# Substitutions in a minibinder against Entamoeba dynein light chain

The target was dynein light chain from Entamoeba.

Target sequence: MQHVVIKAIDMNETMKMKALSMFFDAYQLNSTDQSIAEFMKTSFDSFYGPTWHCIVGNQFSAFVTHIEGNFIYFISNYKAVMLFRSGIKI

Starting binder sequence: QLLLRRRAVFGEEEADEDDPGSWRLVSEDGSFRIRVMPDDADPDTALVFVVIDDDDEETVFLVALPRPSREDIIAAARAILAEHGIELVVV

Backbone model:
């Protein structure tokens, strides 16, 4: 069972649940914060298209610009996770 | 001595029109939600989301259940809510 606290969100309910479900898989399959972040980013790129970014750690500060409707920041299993979409292809 | 505790009272709301293959229950005051969707990695597994939505913080508990009945889902949600001092009631 995962315990998740949503800290900030600009994301529809379907995409929110997808992010949490993919994090459930990422946490089970990976042993480092880096590999979890890579799993999340690549999974979201594959499912929703580019370009996603993911930051995972126990303590960090971030200030990012995201495409409207494509941002979530949550804490689960003592890990802070920020996942967002940015970057229109130039 | 009366024991007072938070109660999650759910009615008959069953379908989730926004997400095919999913369903949900929303408590009468909107503070508690149960959402169910199939796991993309294993379609025979249901992901059960138990949501406690307080005014300033949303907490989500996720559990994976293999081919659960409705009763299995309600029992899991009841156990999670009970750990947090919340009695699940289905009317």
């Amino acid at each position: 069972m995962q315990h998740v606290v949503i800290k900030a969100i600009d994301m529809n309910e379907t995409m929110k649940m997808k992010a949490l479900s993919m994090f459930f898989d990422a946490y089970q399959l990976n042993s480092t914060d880096q590999s979890i972040a890579e799993f999340m980013k690549t999974s979201f790129d594959s499912f929703y298209g580019p370009t996603w970014h993911c930051i995972v750690g126990n303590q960090f500060s971030a200030f990012v610009t995201h495409i409207e409707g494509n941002f979530i920041y949550f804490i689960s299993n003592y890990k802070a996770v920020m996942l967002f979409r940015s970057g229109i292809k130039i | 001595q009366l024991l007072l505790r938070r109660r999650a009272v759910f009615g008959e709301e069953e379908a989730d029109e926004d997400d095919p293959g999913s369903w949900r229950l929303v408590s009468e005051d909107g503070s508690f939600r149960i959402r169910v969707m199939p796991d993309d990695a294993d379609p025979d597994t249901a992901l059960v989301f138990v949501v406690i939505d307080d005014d300033d913080e949303e907490t989500v508990f996720l559990v994976a259940l293999p081919r659960p009945s409705r009763e299995d889902i309600i029992a899991a949600a009841r156990a999670i809510l009970a750990e947090h001092g919340i009695e699940l009631v289905v009317v």

All structures and binding effects described here came from computation, and none was measured.

## Round 1: L62W

L62W seemed to hurt predicted binding, so the starting design remained the running best. On the binder's fifth strand, L62 had made a backbone hydrogen bond with target Q2 and rested against target F24. Tryptophan touched both residues but lost the hydrogen bond. The large ring probably disturbed the strand pairing, a cost that new contacts elsewhere did not repay.

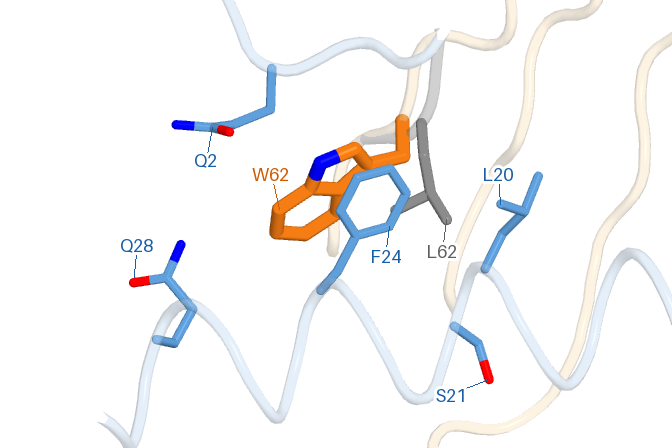
L62W near target Q2, L20 and F24, with the old side chain in gray, the new one in orange and target residues in blue. Dashes in these pictures mark polar contacts in a single prediction; only those that persist from model to model count as bonds in the text.

## Round 2: A41L

Variant A41L behaved as an improved binder in the model and became the running best. The loop alanine had only grazed target D25, whereas leucine lay against it. Binder L47 also gained contact with target F24, and binder F49 with target S21. The longer side chain may have helped seat this region on the target helix.

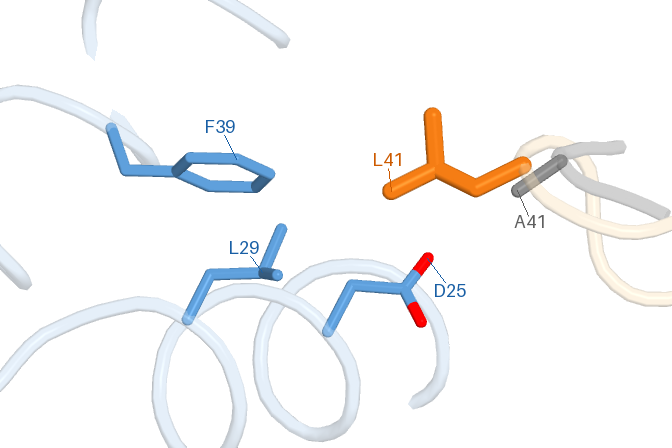
A41L with target D25, L29 and F39.

## Round 3: L41R

Per the model, binding after L41R moved downward relative to the running best, and leucine stayed. Arginine kept the contact with target D25 and added a salt bridge to it. However, binder L47 lost target S21, and binder F49 lost target L20 and S21. The charge pair apparently came at the expense of more useful packing nearby.

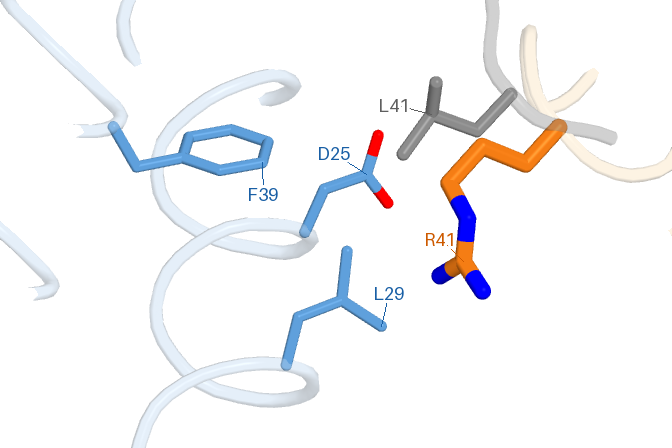
L41R with target D25, L29 and F39.

## Round 4: V60F

V60F seemed not to matter for predicted binding and was not kept. On the fifth strand, binder V60 had made a backbone hydrogen bond with target V4 and touched target L20. Phenylalanine preserved both and also reached target I6, K16 and M17, while binder E58 lost its packing against I6. The wider reach brought no evident net benefit.

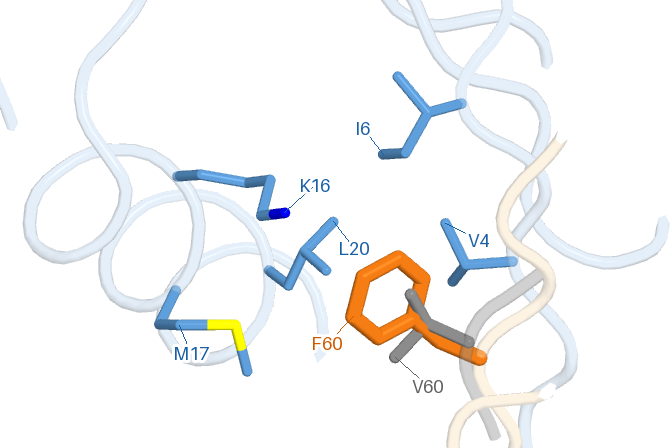
V60F among target V4, I6, K16, M17 and L20.

## Round 5: V60N

Variant V60N was predicted to be equivalent to the running best, and valine stayed. Asparagine, although polar, retained the backbone bond to target V4 and the contact with target L20. Together with the phenylalanine result, this suggested that binder position 60 contributed mainly through its backbone.

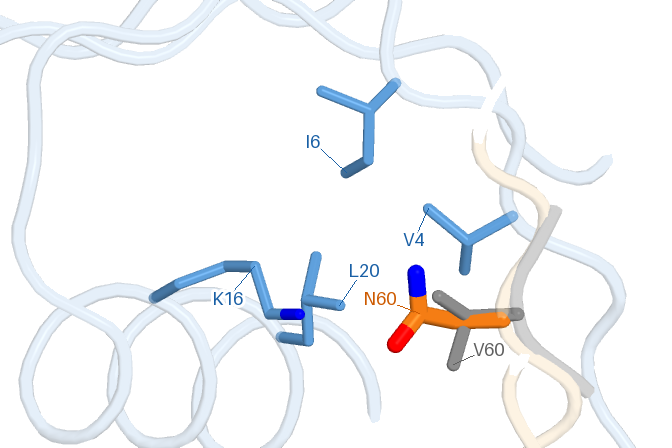
V60N with target V4, I6, K16 and L20.

## Round 6: E58L

Modelled binding moved sharply downward after E58L, which was discarded. On the fifth strand, binder E58 had paired its backbone with target I6, leaned on that residue and formed a salt bridge with target K16. Leucine kept both interactions with I6 but could not form the salt bridge, pointing to the charge pair as an important anchor.

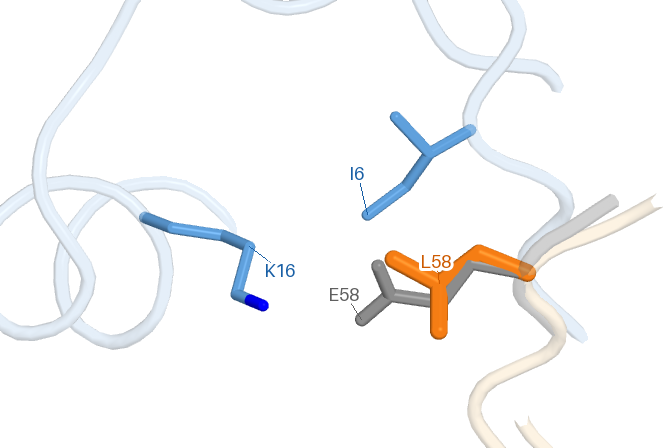
E58L beside target I6 and K16.

## Round 7: F49I and E58R

Together, F49I and E58R seemed to hurt predicted binding severely, and neither was kept. The binder shifted to a different pose. Its position 49, on the fourth strand, left target M17, L20 and S21 for Y73. Its position 58 left target I6 and K16, forming salt bridges with target D10 and E68 and a backbone bond with target H66. Repulsion from K16 and loss of the aromatic ring could each have destabilized the original arrangement.

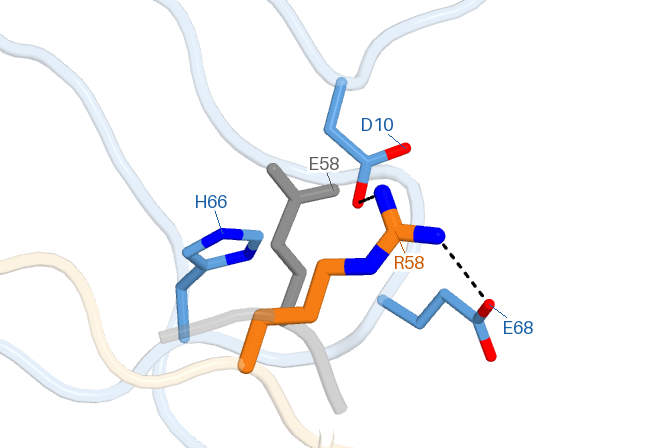
E58R with target D10, H66 and E68, the old binder superimposed on the new pose.

## Round 8: D39R and L62I

The variant carrying D39R and L62I behaved as an improved binder in the prediction, and both were carried forward. Binder loop residue D39 had sat near the like-charged target D25, and arginine turned that repulsion into a salt bridge. Binder I62 kept the backbone bond to target Q2 and the contact with F24, and also reached target L20. Binder L41 gained target L29. The charge reversal was a plausible cause, but its share could not be separated from that of L62I.

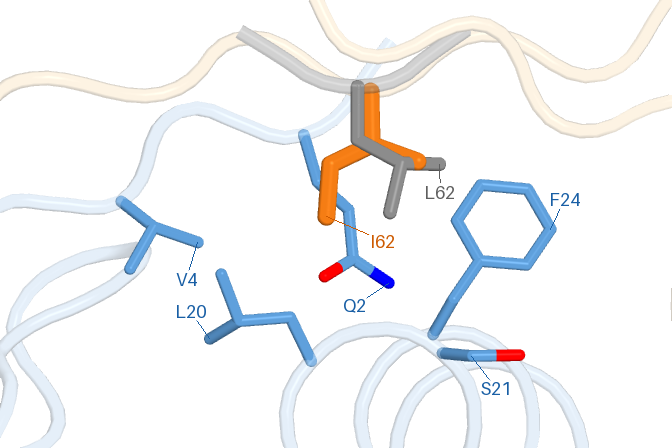
L62I with target Q2, V4, L20, S21 and F24.

## Round 9: R33L and A64L

Per the model, binding moved downward after R33L and A64L, and both were dropped. On the third strand, binder L33 removed a positive charge near target K16 but only brushed target E13. On the fifth, binder L64 touched target F24, as alanine already had. Binder L41 lost target L29. Neither leucine found a substantial new partner, though the contacts did not reveal which was responsible.

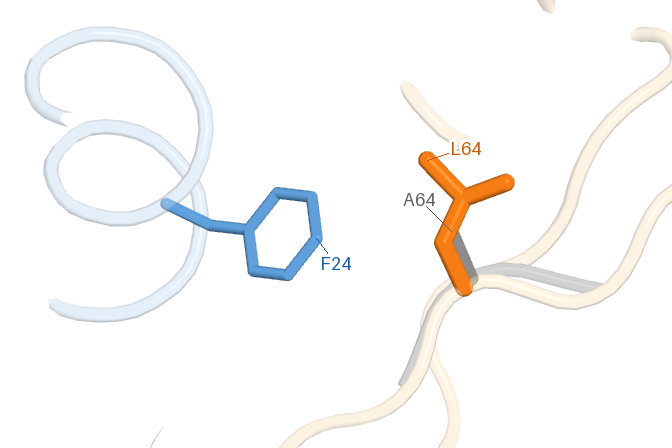
A64L beside target F24.

## Round 10: E58D and I80Q

E58D with I80Q seemed to hurt computed binding, leaving the running best unchanged. Binder D58 retained the interactions with target I6 and the salt bridge with target K16. On the binder's helix, Q80 still touched target M1. The contacts therefore did not explain the decline, although a shorter acid might bridge less comfortably, and a polar amide might suit methionine less well than isoleucine did.

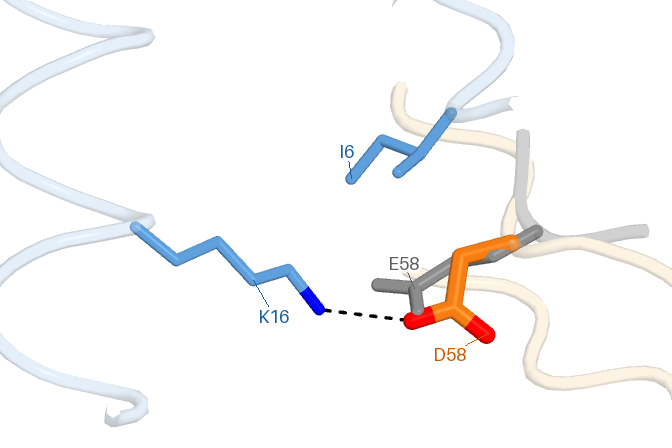
E58D beside target I6 and K16.

## Round 11: D19L and V51S

The variant with D19L and V51S behaved as a better binder in the model and became the running best. Binder loop residue D19 had made no lasting contact, whereas leucine settled against target T14, M17 and K18. Binder M37 also gained target S21. Position 51, on the binder's fourth strand, had no stable target partner before or after. The new nonpolar contact was the more visible explanation, but neither substitution was tried alone.

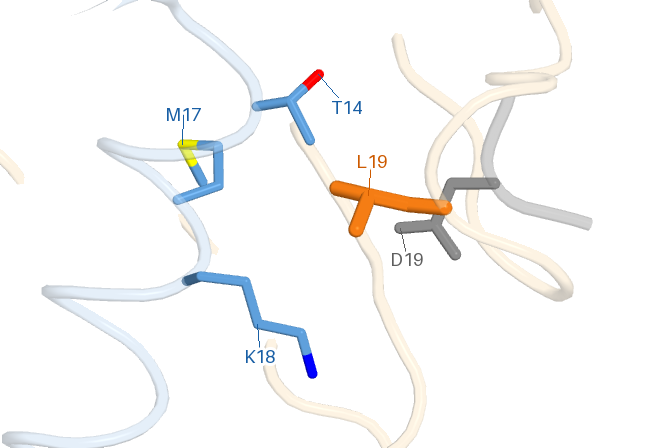
D19L with target T14, M17 and K18.

## Round 12: R35K

Predicted binding moved neither up nor down after R35K, and arginine stayed. At this position on the binder's third strand, both side chains formed a salt bridge with target E13 and lay against target M17. Each offered a positive charge on a flexible hydrocarbon stem, which probably made them interchangeable.

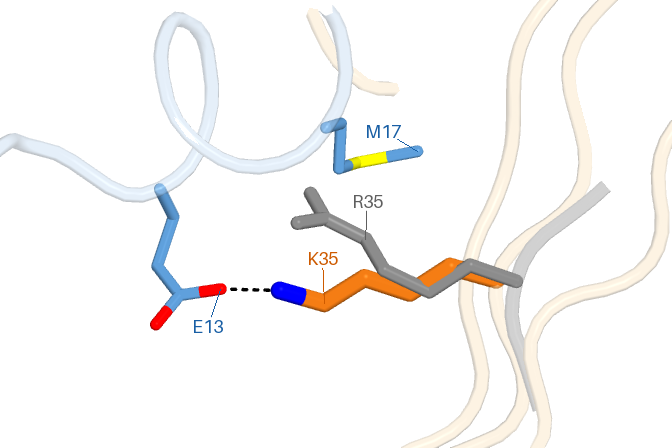
R35K beside target E13 and M17.

## Round 13: R39M and L47I

R39M with L47I seemed to weaken predicted binding, and the pair was rejected. Methionine gave up binder R39's salt bridge with target D25 and only skimmed target F24, D25 and Q28, while binder D40 now sat near the like-charged D25. On the fourth strand, binder I47 kept target F24 but lost S21. Poorer charge matching and reduced packing may both have contributed.

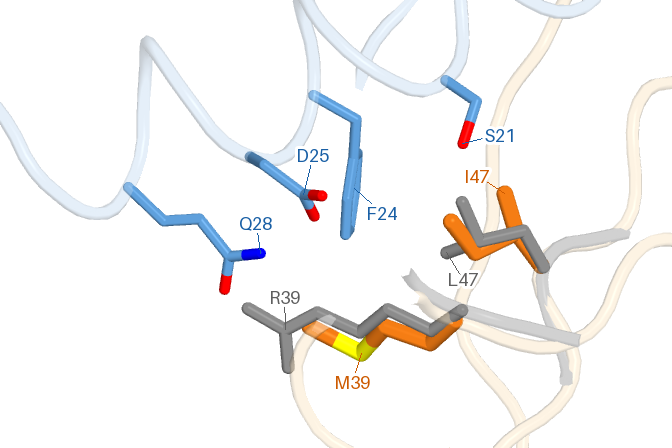
R39M and L47I with target S21, F24, D25 and Q28.

## Round 14: F49H and I62H

The variant carrying F49H and I62H behaved as a severely compromised binder in the model and was set aside. Binder H49 retained target M17, L20 and S21 and added a hydrogen bond to S21. Binder H62 kept its backbone bond to target Q2 and its contact with F24, and added target V4. Binder D40 again approached target D25. With the contacts preserved, a likely cost was burying polar imidazole rings against a largely nonpolar surface.

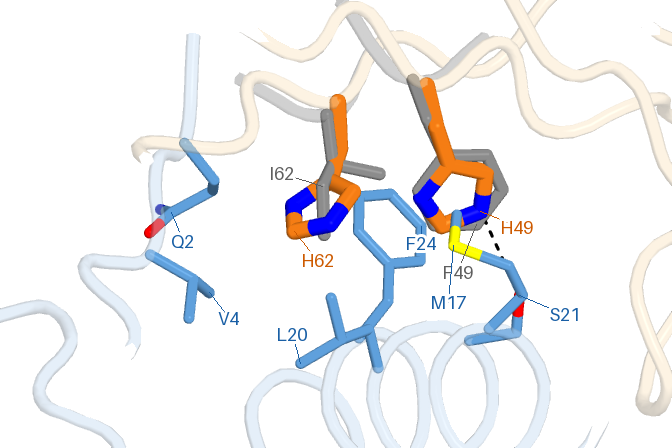
F49H and I62H with target Q2, V4, M17, L20, S21 and F24.

## Round 15: R35Y

Per the model, binding moved upward after R35Y, which joined the running best. Tyrosine kept the contact with target M17 and surrendered the salt bridge with target E13. Binder D16 gained packing and a hydrogen bond with target T14, binder L19 reached target F47, and binder R33 no longer lay near the like-charged target K16. Aromatic rings pair well with methionine, and this one may also have let the nearby loop settle closer than arginine or lysine had.

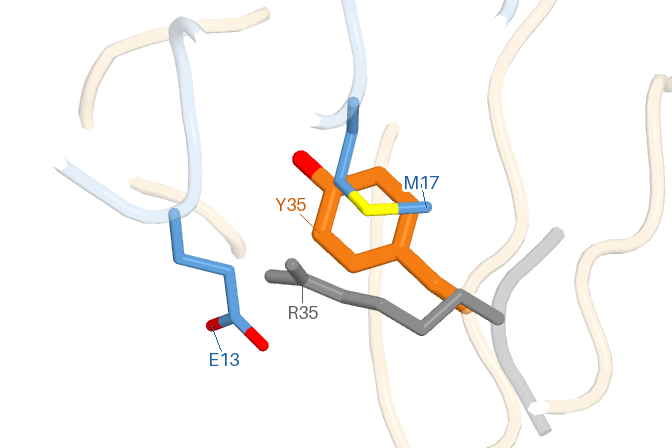
R35Y beside target E13 and M17.

## Round 16: E83K

E83K seemed to make no difference to predicted binding and was not adopted. The glutamate on the binder's helix had made only glancing contact with target M1, and lysine made no persistent contact. The position was probably too peripheral for its charge to matter.

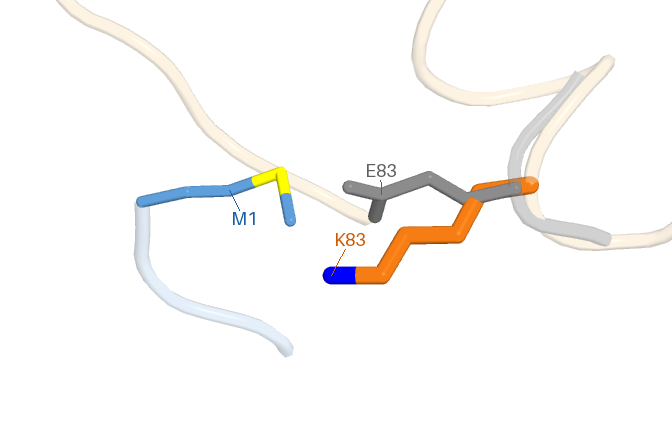
E83K with target M1.

## Round 17: M37V

Variant M37V was predicted to be a compromised binder, so methionine stayed. From the third strand, binder M37 had stretched across target M17, K18 and S21. Valine scarcely reached M17 and S21 and lost K18. The short, branched side chain apparently could not span the gap between the binder's sheet and the target helix.

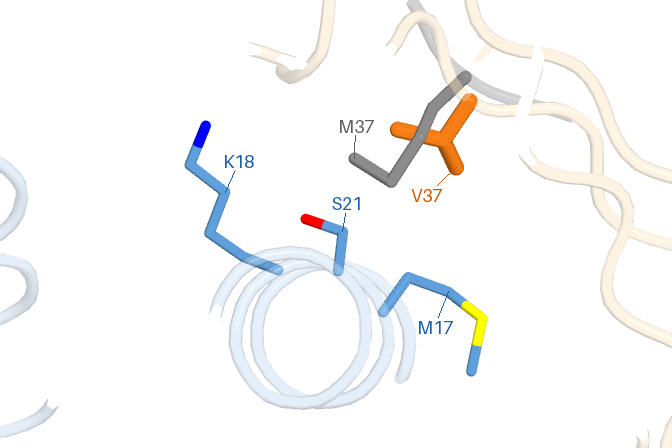
M37V with target M17, K18 and S21.

## Round 18: D40Q

Computed binding moved downward after D40Q, and aspartate was retained. The binder loop's salt bridge with target K18 became a hydrogen bond from a neutral amide, and binder R33 again lay near target K16. A hydrogen bond appeared to be an incomplete replacement for the negative charge.

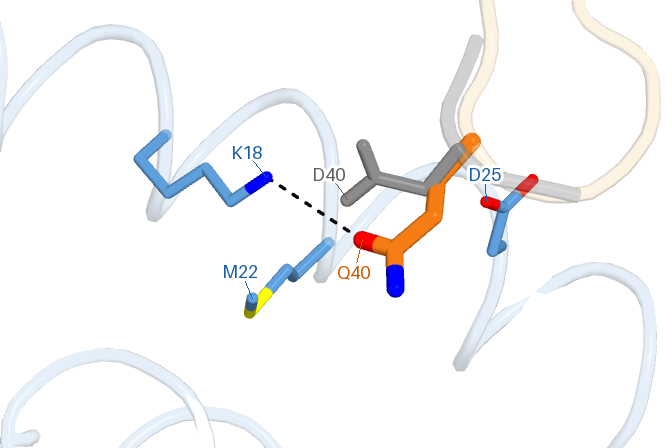
D40Q with target K18, M22 and D25.

## Round 19: E57D and E58F

E57D with E58F seemed to hurt predicted binding, and neither was kept. On the fifth strand, binder D57 maintained contact with target V5 and gained a salt bridge with target K7. Binder F58 preserved the interactions with target I6 and lay against target K16, but without a salt bridge. As with E58L, losing that charge pair was the likely cost, although the two substitutions were not separated.

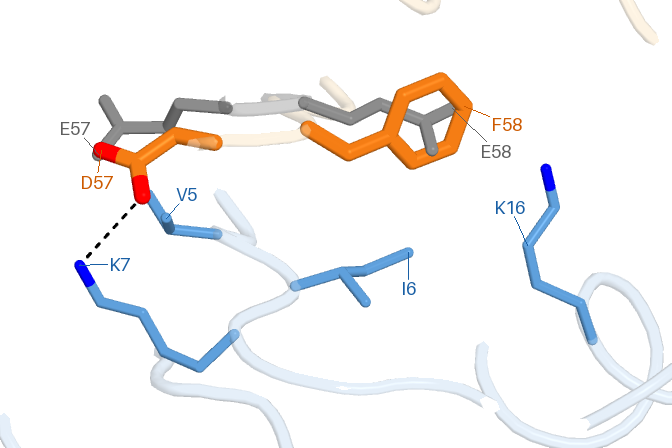
E57D and E58F with target V5, I6, K7 and K16.

## The final design

The best design emerged from round 15 and was predicted to bind far better than the start. It carried D19L, R35Y, D39R, A41L, V51S and L62I.

Final binder sequence: QLLLRRRAVFGEEEADEDLPGSWRLVSEDGSFRIYVMPRDLDPDTALVFVSIDDDDEETVFIVALPRPSREDIIAAARAILAEHGIELVVV

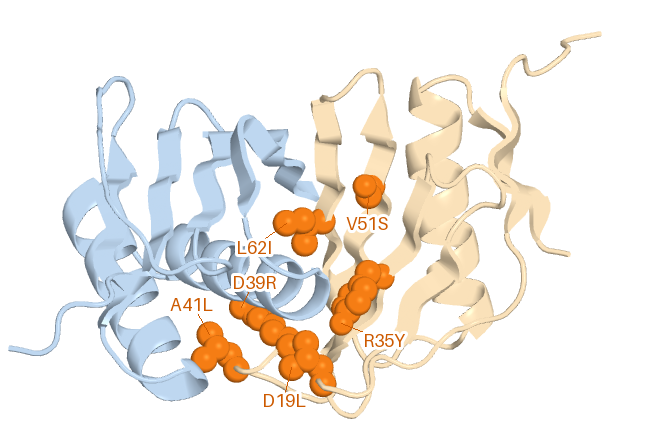
The final complex, with the target in pale blue, the binder in pale orange and side chains that differ from the start as orange spheres.

## What this target wants from a binder

The predictions favored a binder strand paired with the target's N-terminal strand, with backbone bonds from binder positions 58, 60 and 62 to target I6, V4 and Q2. Position 60 tolerated varied side chains, whereas the better designs had leucine or isoleucine at 62.

Against the target helix, the predictions favored nonpolar or aromatic side chains with enough reach. Binder Y35, M37, L47 and F49 covered the face formed by target M17, L20, S21 and F24. Binder loop leucines 19 and 41 extended that cover toward target T14 and L29.

Around this patch, the favored designs matched charges: binder E58 with target K16, binder D40 with target K18, and binder R39 with target D25. Single substitutions supported the first two pairs, while evidence for the third came only from combined changes.

The predictions disfavored removing those charges, shortening binder M37, placing tryptophan at 62, or introducing histidines at 49 and 62 together. They did not reward every salt bridge: at binder positions 35 and 41, uncharged residues accompanied by better surrounding packing were preferred to arginine.